The target was a stress-response A/B barrel domain-containing protein.

Target sequence: MMKHIFIGKTYQGKTEAELSAVVDILRNLPTIFPWLKAFSVEKTLDWSETQAVVLIAEFDSREDWERYMHDPEHLALGEKIKDIIDLSCMSVVQTIA

Starting nanobody, numbered sequentially along the chain: QLQLVESGGGLVQPGGSLRLSCEASGFISDITLDGWYRQAPGKQRELVAFILGPGLTNYADSVKGRFTISRDNAKNTVYLQMNSLRPEDTAIYYCAKKFLGPVEGLPPNQKYWGKGTPVTVSS

The two are predicted to dock like this:
């Protein structure tokens, strides 16, 4: 099982409402990608440290994770959030349990 | 080990065009964030453009509409087409590549930089 972790900081000056809109968009991922085994997305709590969304998705295999990463709908989600989330400095990591 | 080599820099008059290339040696995954950065004398290195995965692009406001980033996976090469060049675009241009997942034979989360290619826009 592979766990995929995304942490996306906003650009400076973005509001809580804008970040909440990003969370709402990303909450559709399990509908779009039904092979996800587990999913969560939330805002960070301490905005004095980091104003960000944290997304955690779990996959049965590396193949399912690669299917997710290459899916055109994944690119489409990136396009919807790229003006709020600074994708150039995002953290993207994977762990295996 | 992955190496990035920039080319295509040089001297050009204002209003001119240049095409920068960044060729990666070895195997390359399309699950990457590839970027062009620039550093003018006495300034901090700044992001110019990036391309994420198969085609999501973004640009610094100062270059929007004039610069285009693109990627040719078959050639392991990322391009920056620079049109309508201005003296303010004078800098050393660097390419960078960040892998967004595990790649066999490479450490995770490693960002790779090229050596830079100088661009001078002067009359």
């Amino acid at each position: 099982m592979m766990k995929h972790i995304f942490i996306g900081k906003t650009y400076q000056g973005k509001t809580e409402a804008e970040l909440s809109a990003v969370v709402d968009i990303l909450r559709n991922l399990p509908t779009i990608f039904p092979w996800l085994k587990a999913f969560s997305v939330e805002k960070t709590l301490d905005w004095s440290e980091t104003q960000a969304v944290v997304l955690i998705a779990e996959f049965d295999s590396r193949e399912d994770w690669e299917r997710y990463m290459h899916d055109p709908e994944h690119l489409a989600l990136g396009e919807k959030i790229k003006d709020i989330i600074d994708l150039s400095c995002m953290s993207v990591v994977q762990t295996i349990a | 080990q992955l190496q990035l080599v920039e080319s295509g820099g040089g001297l050009v008059q204002p209003g001119g065009s240049l095409r920068l290339s960044c060729e990666a040696s070895g195997f390359i995954s399309d699950i990457t964030l590839d970027g062009w950065y620039r550093q003018a004398p006495g300034k901090q290195r700044e992001l110019v453009a990036f391309i994420l995965g198969p085609g999501l692009t973004n640009y610094a406001d100062s270059v929007k509409g004039r610069f285009t980033i693109s990627r040719d996976n078959a050639k392991n090469t990322v391009y920056l087409q620079m049109n309508s060049l201005r003296p303010e675009d004078t800098a050393i241009y660097y390419c960078a590549k960040k892998f967004l997942g595990p790649v066999e034979g490479l450490p995770p989360n490693q960002k790779y930089w090229g050596k830079g290619t100088p661009v001078t826009v002067s009359s």

All structures and binding outcomes here were computed predictions, with no affinity measurements behind them.

As a result of the nanobody substitutions F50P+L52Y+L56P+N109I, predicted affinity fell sharply. In the parent, the best design so far, F50 had rested against target L87 and S88, and L56 against target L75, G78, E79, K82 and L87. The candidate could not be placed reliably, so its contacts were unknown. Two prolines may have distorted CDR2, although no substitution was tested alone.

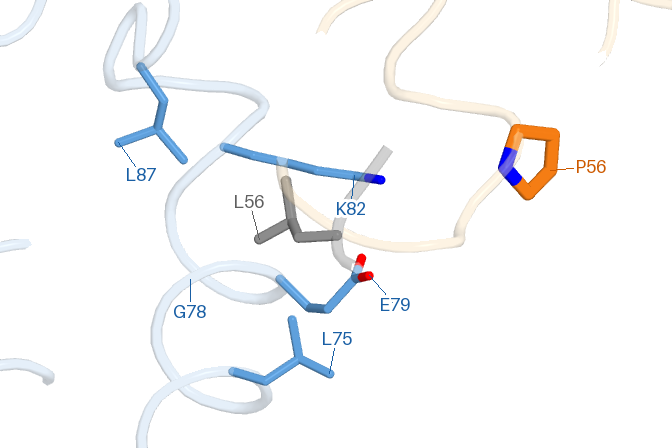
L56P laid onto the parent's pose, with the old side chain gray, the new one orange, and target L75, G78, E79, K82 and L87 blue. Here and below, any dashes link polar atoms that lie close in one sampled model; only those that persist from model to model count as bonds in the text.

For I31L+G53Y+L56V+L106P, the prediction flagged a gain in affinity, and this candidate became the parent. Y53 reached target H70, where glycine had offered no side chain. The smaller V56 gave up target L87 but kept the helix contacts, and binder N58 gained a hydrogen bond to the target's K82 backbone. L31 still lay against target W65, M69 and H70, while P106 had no lasting contact. The CDR2 changes therefore seemed the likeliest contributors.

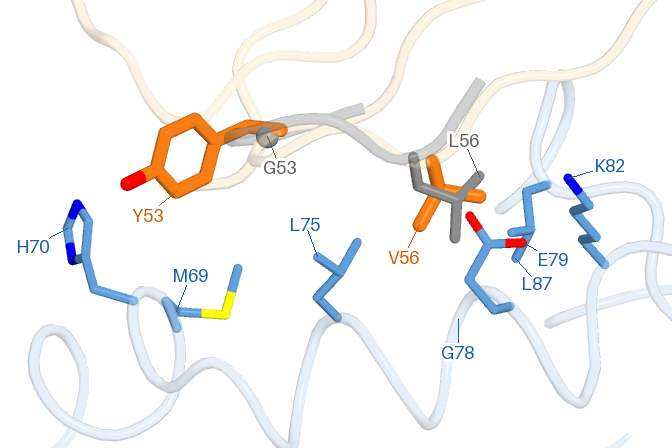
L56V and G53Y beside target H70, L75, G78, E79 and K82.

Variant L52Y+P54L+L100E+K111N behaved in the model as a severely compromised binder. E100 stayed against target M90 and V92 but lost leucine's backbone hydrogen bond to target Q94. A carboxylate is costly to strip of water, so it probably suited this nonpolar patch poorly. New contacts elsewhere, including Y52 against target L87, did not rescue the combination.

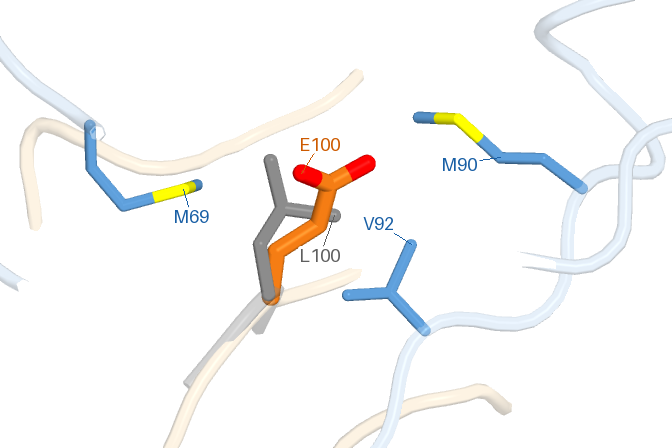
L100E with target M69, M90 and V92.

Predicted binding by the D30Y+V56S variant trailed far behind that of the parent. Y30 lost aspartate's hydrogen bond to target H70. S56 touched only target E79, whereas valine had also covered L75, G78 and K82, suggesting that serine was too small and polar for this helix face. Either loss could have mattered.

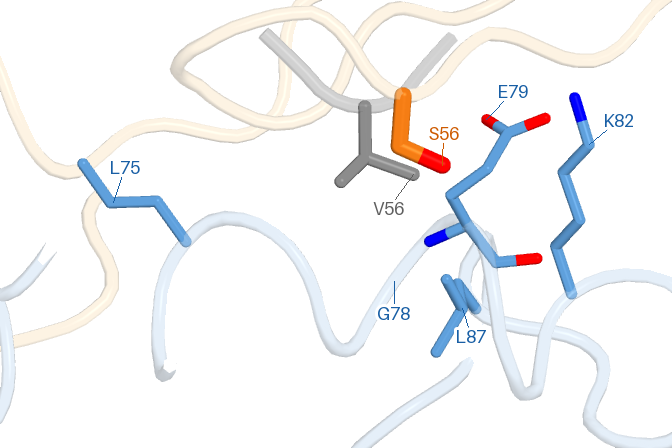
V56S with target L75, G78, E79, K82 and L87.

Next G101N was examined, and modelled binding was diminished. Glycine had only grazed target W65 and Q94, while asparagine packed against W65. The contacts did not explain the decline, though CDR3 may have needed glycine's backbone freedom.

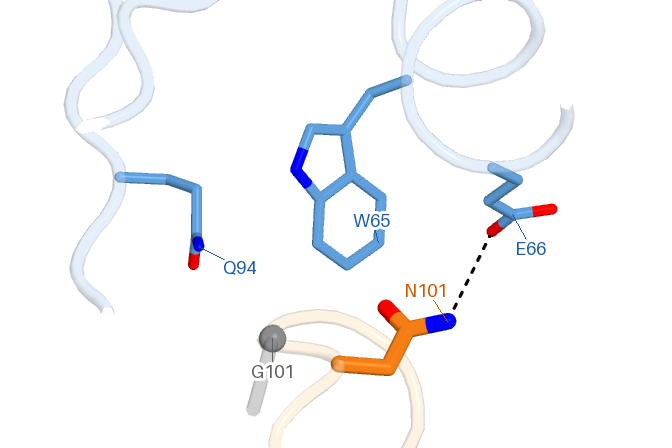
G101N near target W65, E66 and Q94.

With L31T+V56Q+T57E+P102Y, computed affinity dropped steeply, and no dependable binding geometry emerged. The parent's L31 had covered target W65, M69 and H70, and its V56 the helix from target L75 to K82. Making both more polar plausibly weakened this packing, but the four effects could not be separated.

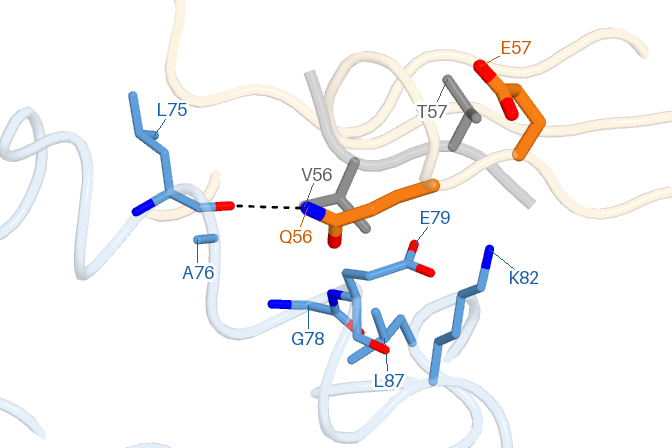
V56Q and T57E with target L75, G78, E79 and K82.

The prediction for F50S+K98S pointed to a loss of affinity. S50 merely brushed target S88, where the phenyl ring had covered both L87 and S88. S98 lacked lysine's hydrogen bond to the target's M90 backbone. Serine was probably too short at one or both positions.

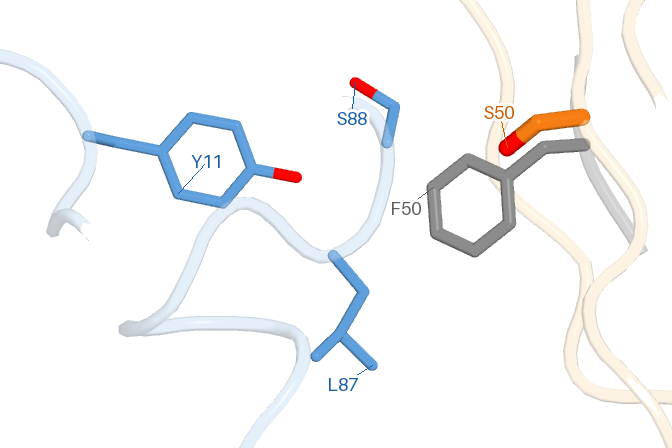
F50S beside target Y11, L87 and S88.

Variant G55W+V56Y was modelled as a weaker binder than the parent. W55 found no steady partner, and Y56 lay on target K82 and L87, abandoning L75, G78 and E79. Binder T57 and N58 lost their hydrogen bonds to the target, as though the added bulk had displaced the loop.

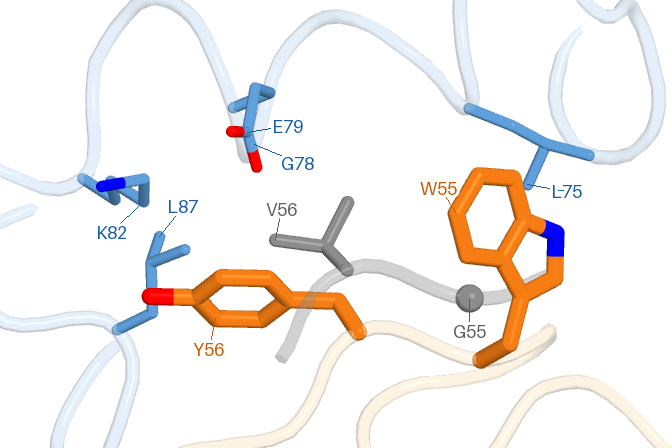
G55W and V56Y with target L75, G78, E79, K82 and L87.

Expected binding by the V56W variant fell short of the parent's. Tryptophan reached target L87 and hydrogen-bonded to E79, but it left L75, and binder T57 and N58 again lost their bonds to target K82. This single substitution suggested that a large ring at position 56 cost its neighbours more than it contributed.

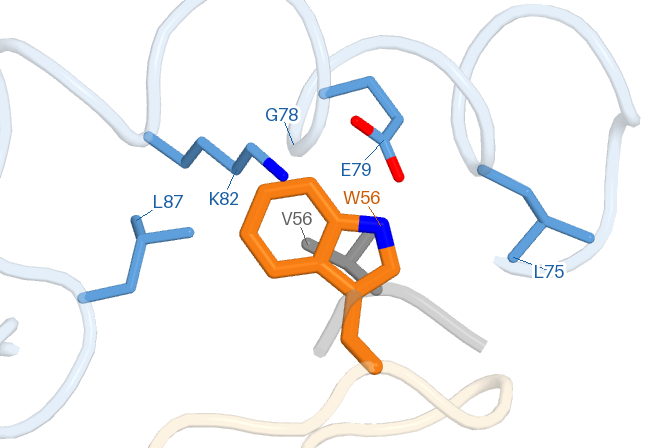
V56W with target L75, G78, E79, K82 and L87.

When G55N+P102Y was examined, predicted binding was enhanced, and the candidate became the parent. Proline had packed against target M2, W65 and Q94. Y102 instead lay along target R62, kept the backbone hydrogen bond to it, and added a side-chain bond to R62 and a backbone bond to Q94. Unlike proline, tyrosine has a backbone NH to donate. Since N55 made no stable contact, Y102 was the likelier cause, despite its earlier presence in a losing combination.

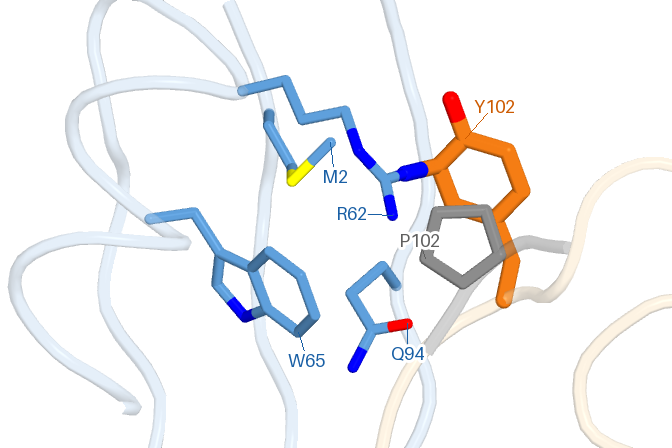
P102Y among target M2, R62, W65 and Q94.

After N58D+V103Y, predicted affinity held, and the parent was retained. D58 exchanged a hydrogen bond to target Y11 for a position near the like-charged target D83, while Y103 gained packing on target R62 that valine had lacked. A penalty and a benefit may have cancelled.

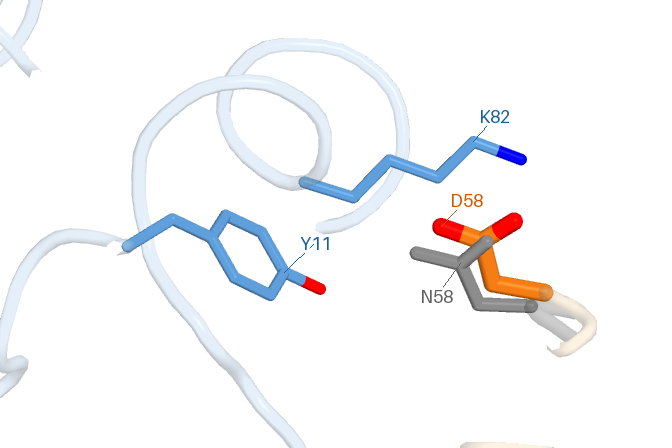
N58D near target Y11 and K82.

F50Y was flagged as a predicted affinity gain and was carried forward in the parent. The ring stayed on target S88 but left L87, while binder L100 gained contact with target M69, and binder Y102 with target I96. No hydrogen bond to the target appeared for the new hydroxyl, so the benefit may have come indirectly from a shift in seating.

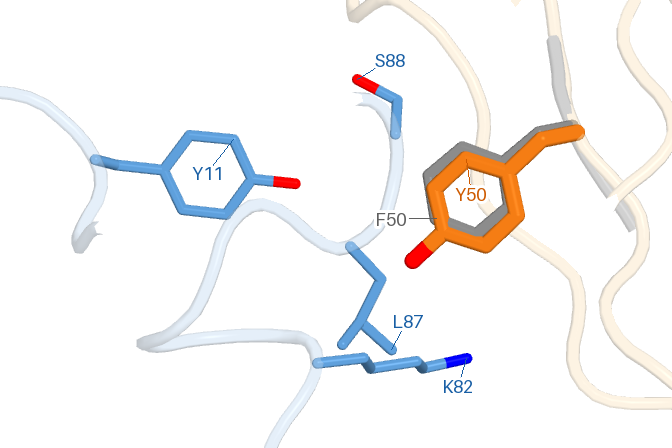
F50Y beside target Y11, K82, L87 and S88.

Variant I28T behaved in the model as the parent's equal and was not kept. Neither side chain engaged the target steadily, which probably explained why this CDR1 position tolerated a smaller, more polar residue.

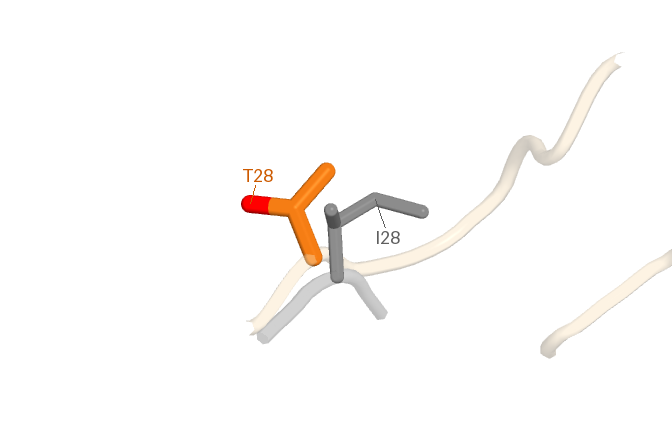
I28T, with no target residue close enough to draw.

Computed binding by the L33N variant lagged far behind the parent's. Leucine had packed against target L87 and S88, whereas asparagine held neither. The hydrogen bonds from binder N58 to target Y11 and from binder K98 to the target's M90 backbone also disappeared. L33 thus appeared to be a hydrophobic anchor that helped position other contacts.

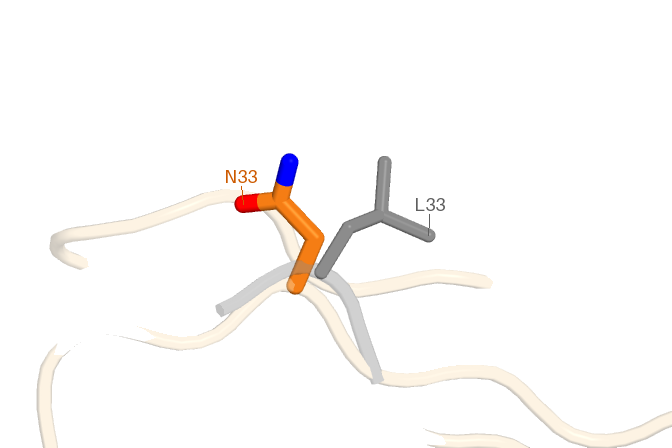
L33N, with the parent laid onto the new pose and no target residue near enough to draw.

E104D was examined next, and predicted binding was essentially unaffected, so the parent stood. Neither acidic side chain had a steady target partner, consistent with its length mattering little. Elsewhere, binder L100 gained target M90 as binder Y102 lost target I96.

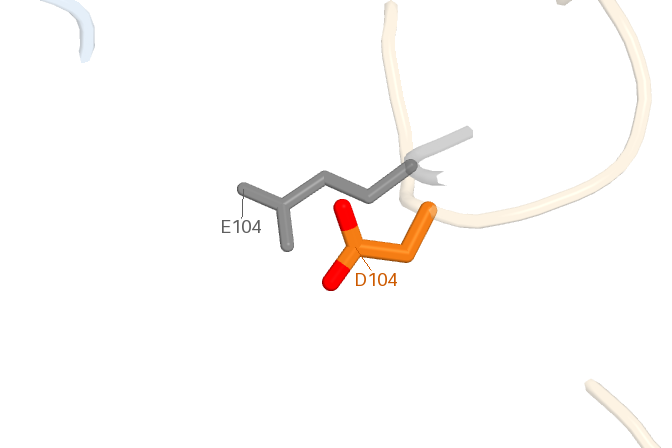
E104D, with no target residue within drawing range.

As a result of Y50F+Y53G+Y102P+Q110R, expected affinity decreased. G53 surrendered the packing on target H70 and L75, and P102 lost the hydrogen bonds to target R62 and Q94. F50 regained target L87, and R110 preserved glutamine's bond to the target's V92 backbone. Reverting the three tyrosines was the probable cause, with each one's share unresolved.

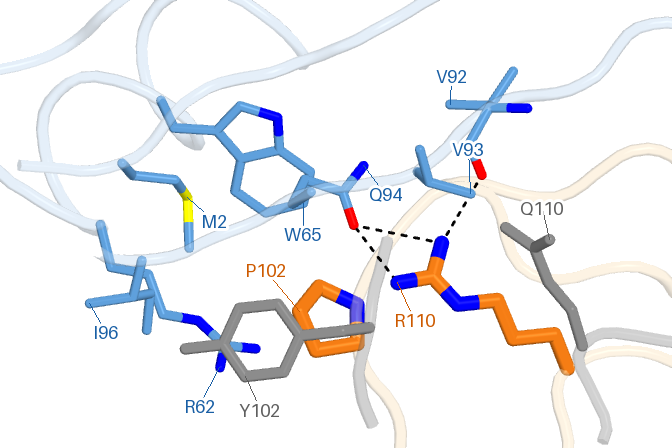
Y102P and Q110R with target M2, R62, W65, V92, Q94 and I96.

For Y102F, the prediction indicated little change in affinity, and the parent kept tyrosine. Phenylalanine retained packing on target M2 and R62 and the backbone bond to Q94, but lost I96 and the hydrogen bonds to R62. The ring and backbone therefore seemed more important than the hydroxyl.

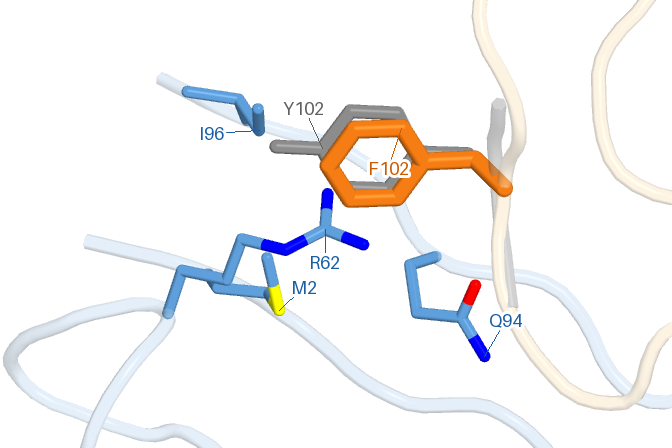
Y102F among target M2, R62, Q94 and I96.

Variant D30L+P54I was predicted to be a poorer binder. L30 lost the hydrogen bond to target H70, as Y30 had earlier. I54 touched target H74 in place of proline's partner L75, and binder Y53 also left L75 while gaining target M69. Either the missing polar bond or the rearranged CDR2 could have been responsible.

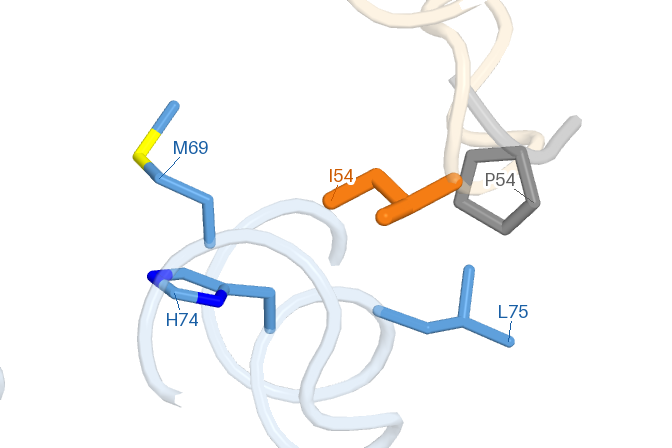
P54I near target M69, H74 and L75.

The best design overall was the parent established by F50Y. It carried I31L+F50Y+G53Y+G55N+L56V+P102Y+L106P and was predicted to bind far better than the starting nanobody, with a confidently modelled interface.

Final sequence: QLQLVESGGGLVQPGGSLRLSCEASGFISDLTLDGWYRQAPGKQRELVAYILYPNVTNYADSVKGRFTISRDNAKNTVYLQMNSLRPEDTAIYYCAKKFLGYVEGPPPNQKYWGKGTPVTVSS

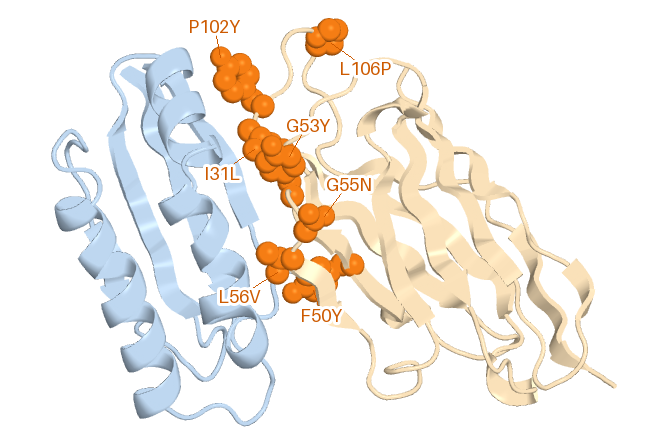
The final complex, with the target pale blue, the binder pale orange, and side chains that differ from the start as orange spheres.

The predictions favored a binder with well-fitted hydrophobic side chains: L33 against target L87 and S88, L31 against target W65, M69 and H70, L100 against target M69 and V92, and a compact V56 on the helix bearing target G78, E79 and K82. They also favored tyrosine at binder positions 50 and 53, and either tyrosine or phenylalanine at 102, with its ring on target R62 and its backbone bonded to target Q94. Around this packing, binder D30, T57, N58, K98 and Q110 supplied hydrogen bonds to target H70, K82, Y11, M90 and V92, respectively.

The clearest changes to avoid in the binder, each tested alone, were asparagine at 33 or 101 and tryptophan at 56. Combined substitutions argued less directly against proline or serine at 50 and 56, a negative charge at 100, and the loss of D30 or K98. Positions 28 and 104 tolerated the substitutions tried but offered no predicted gain.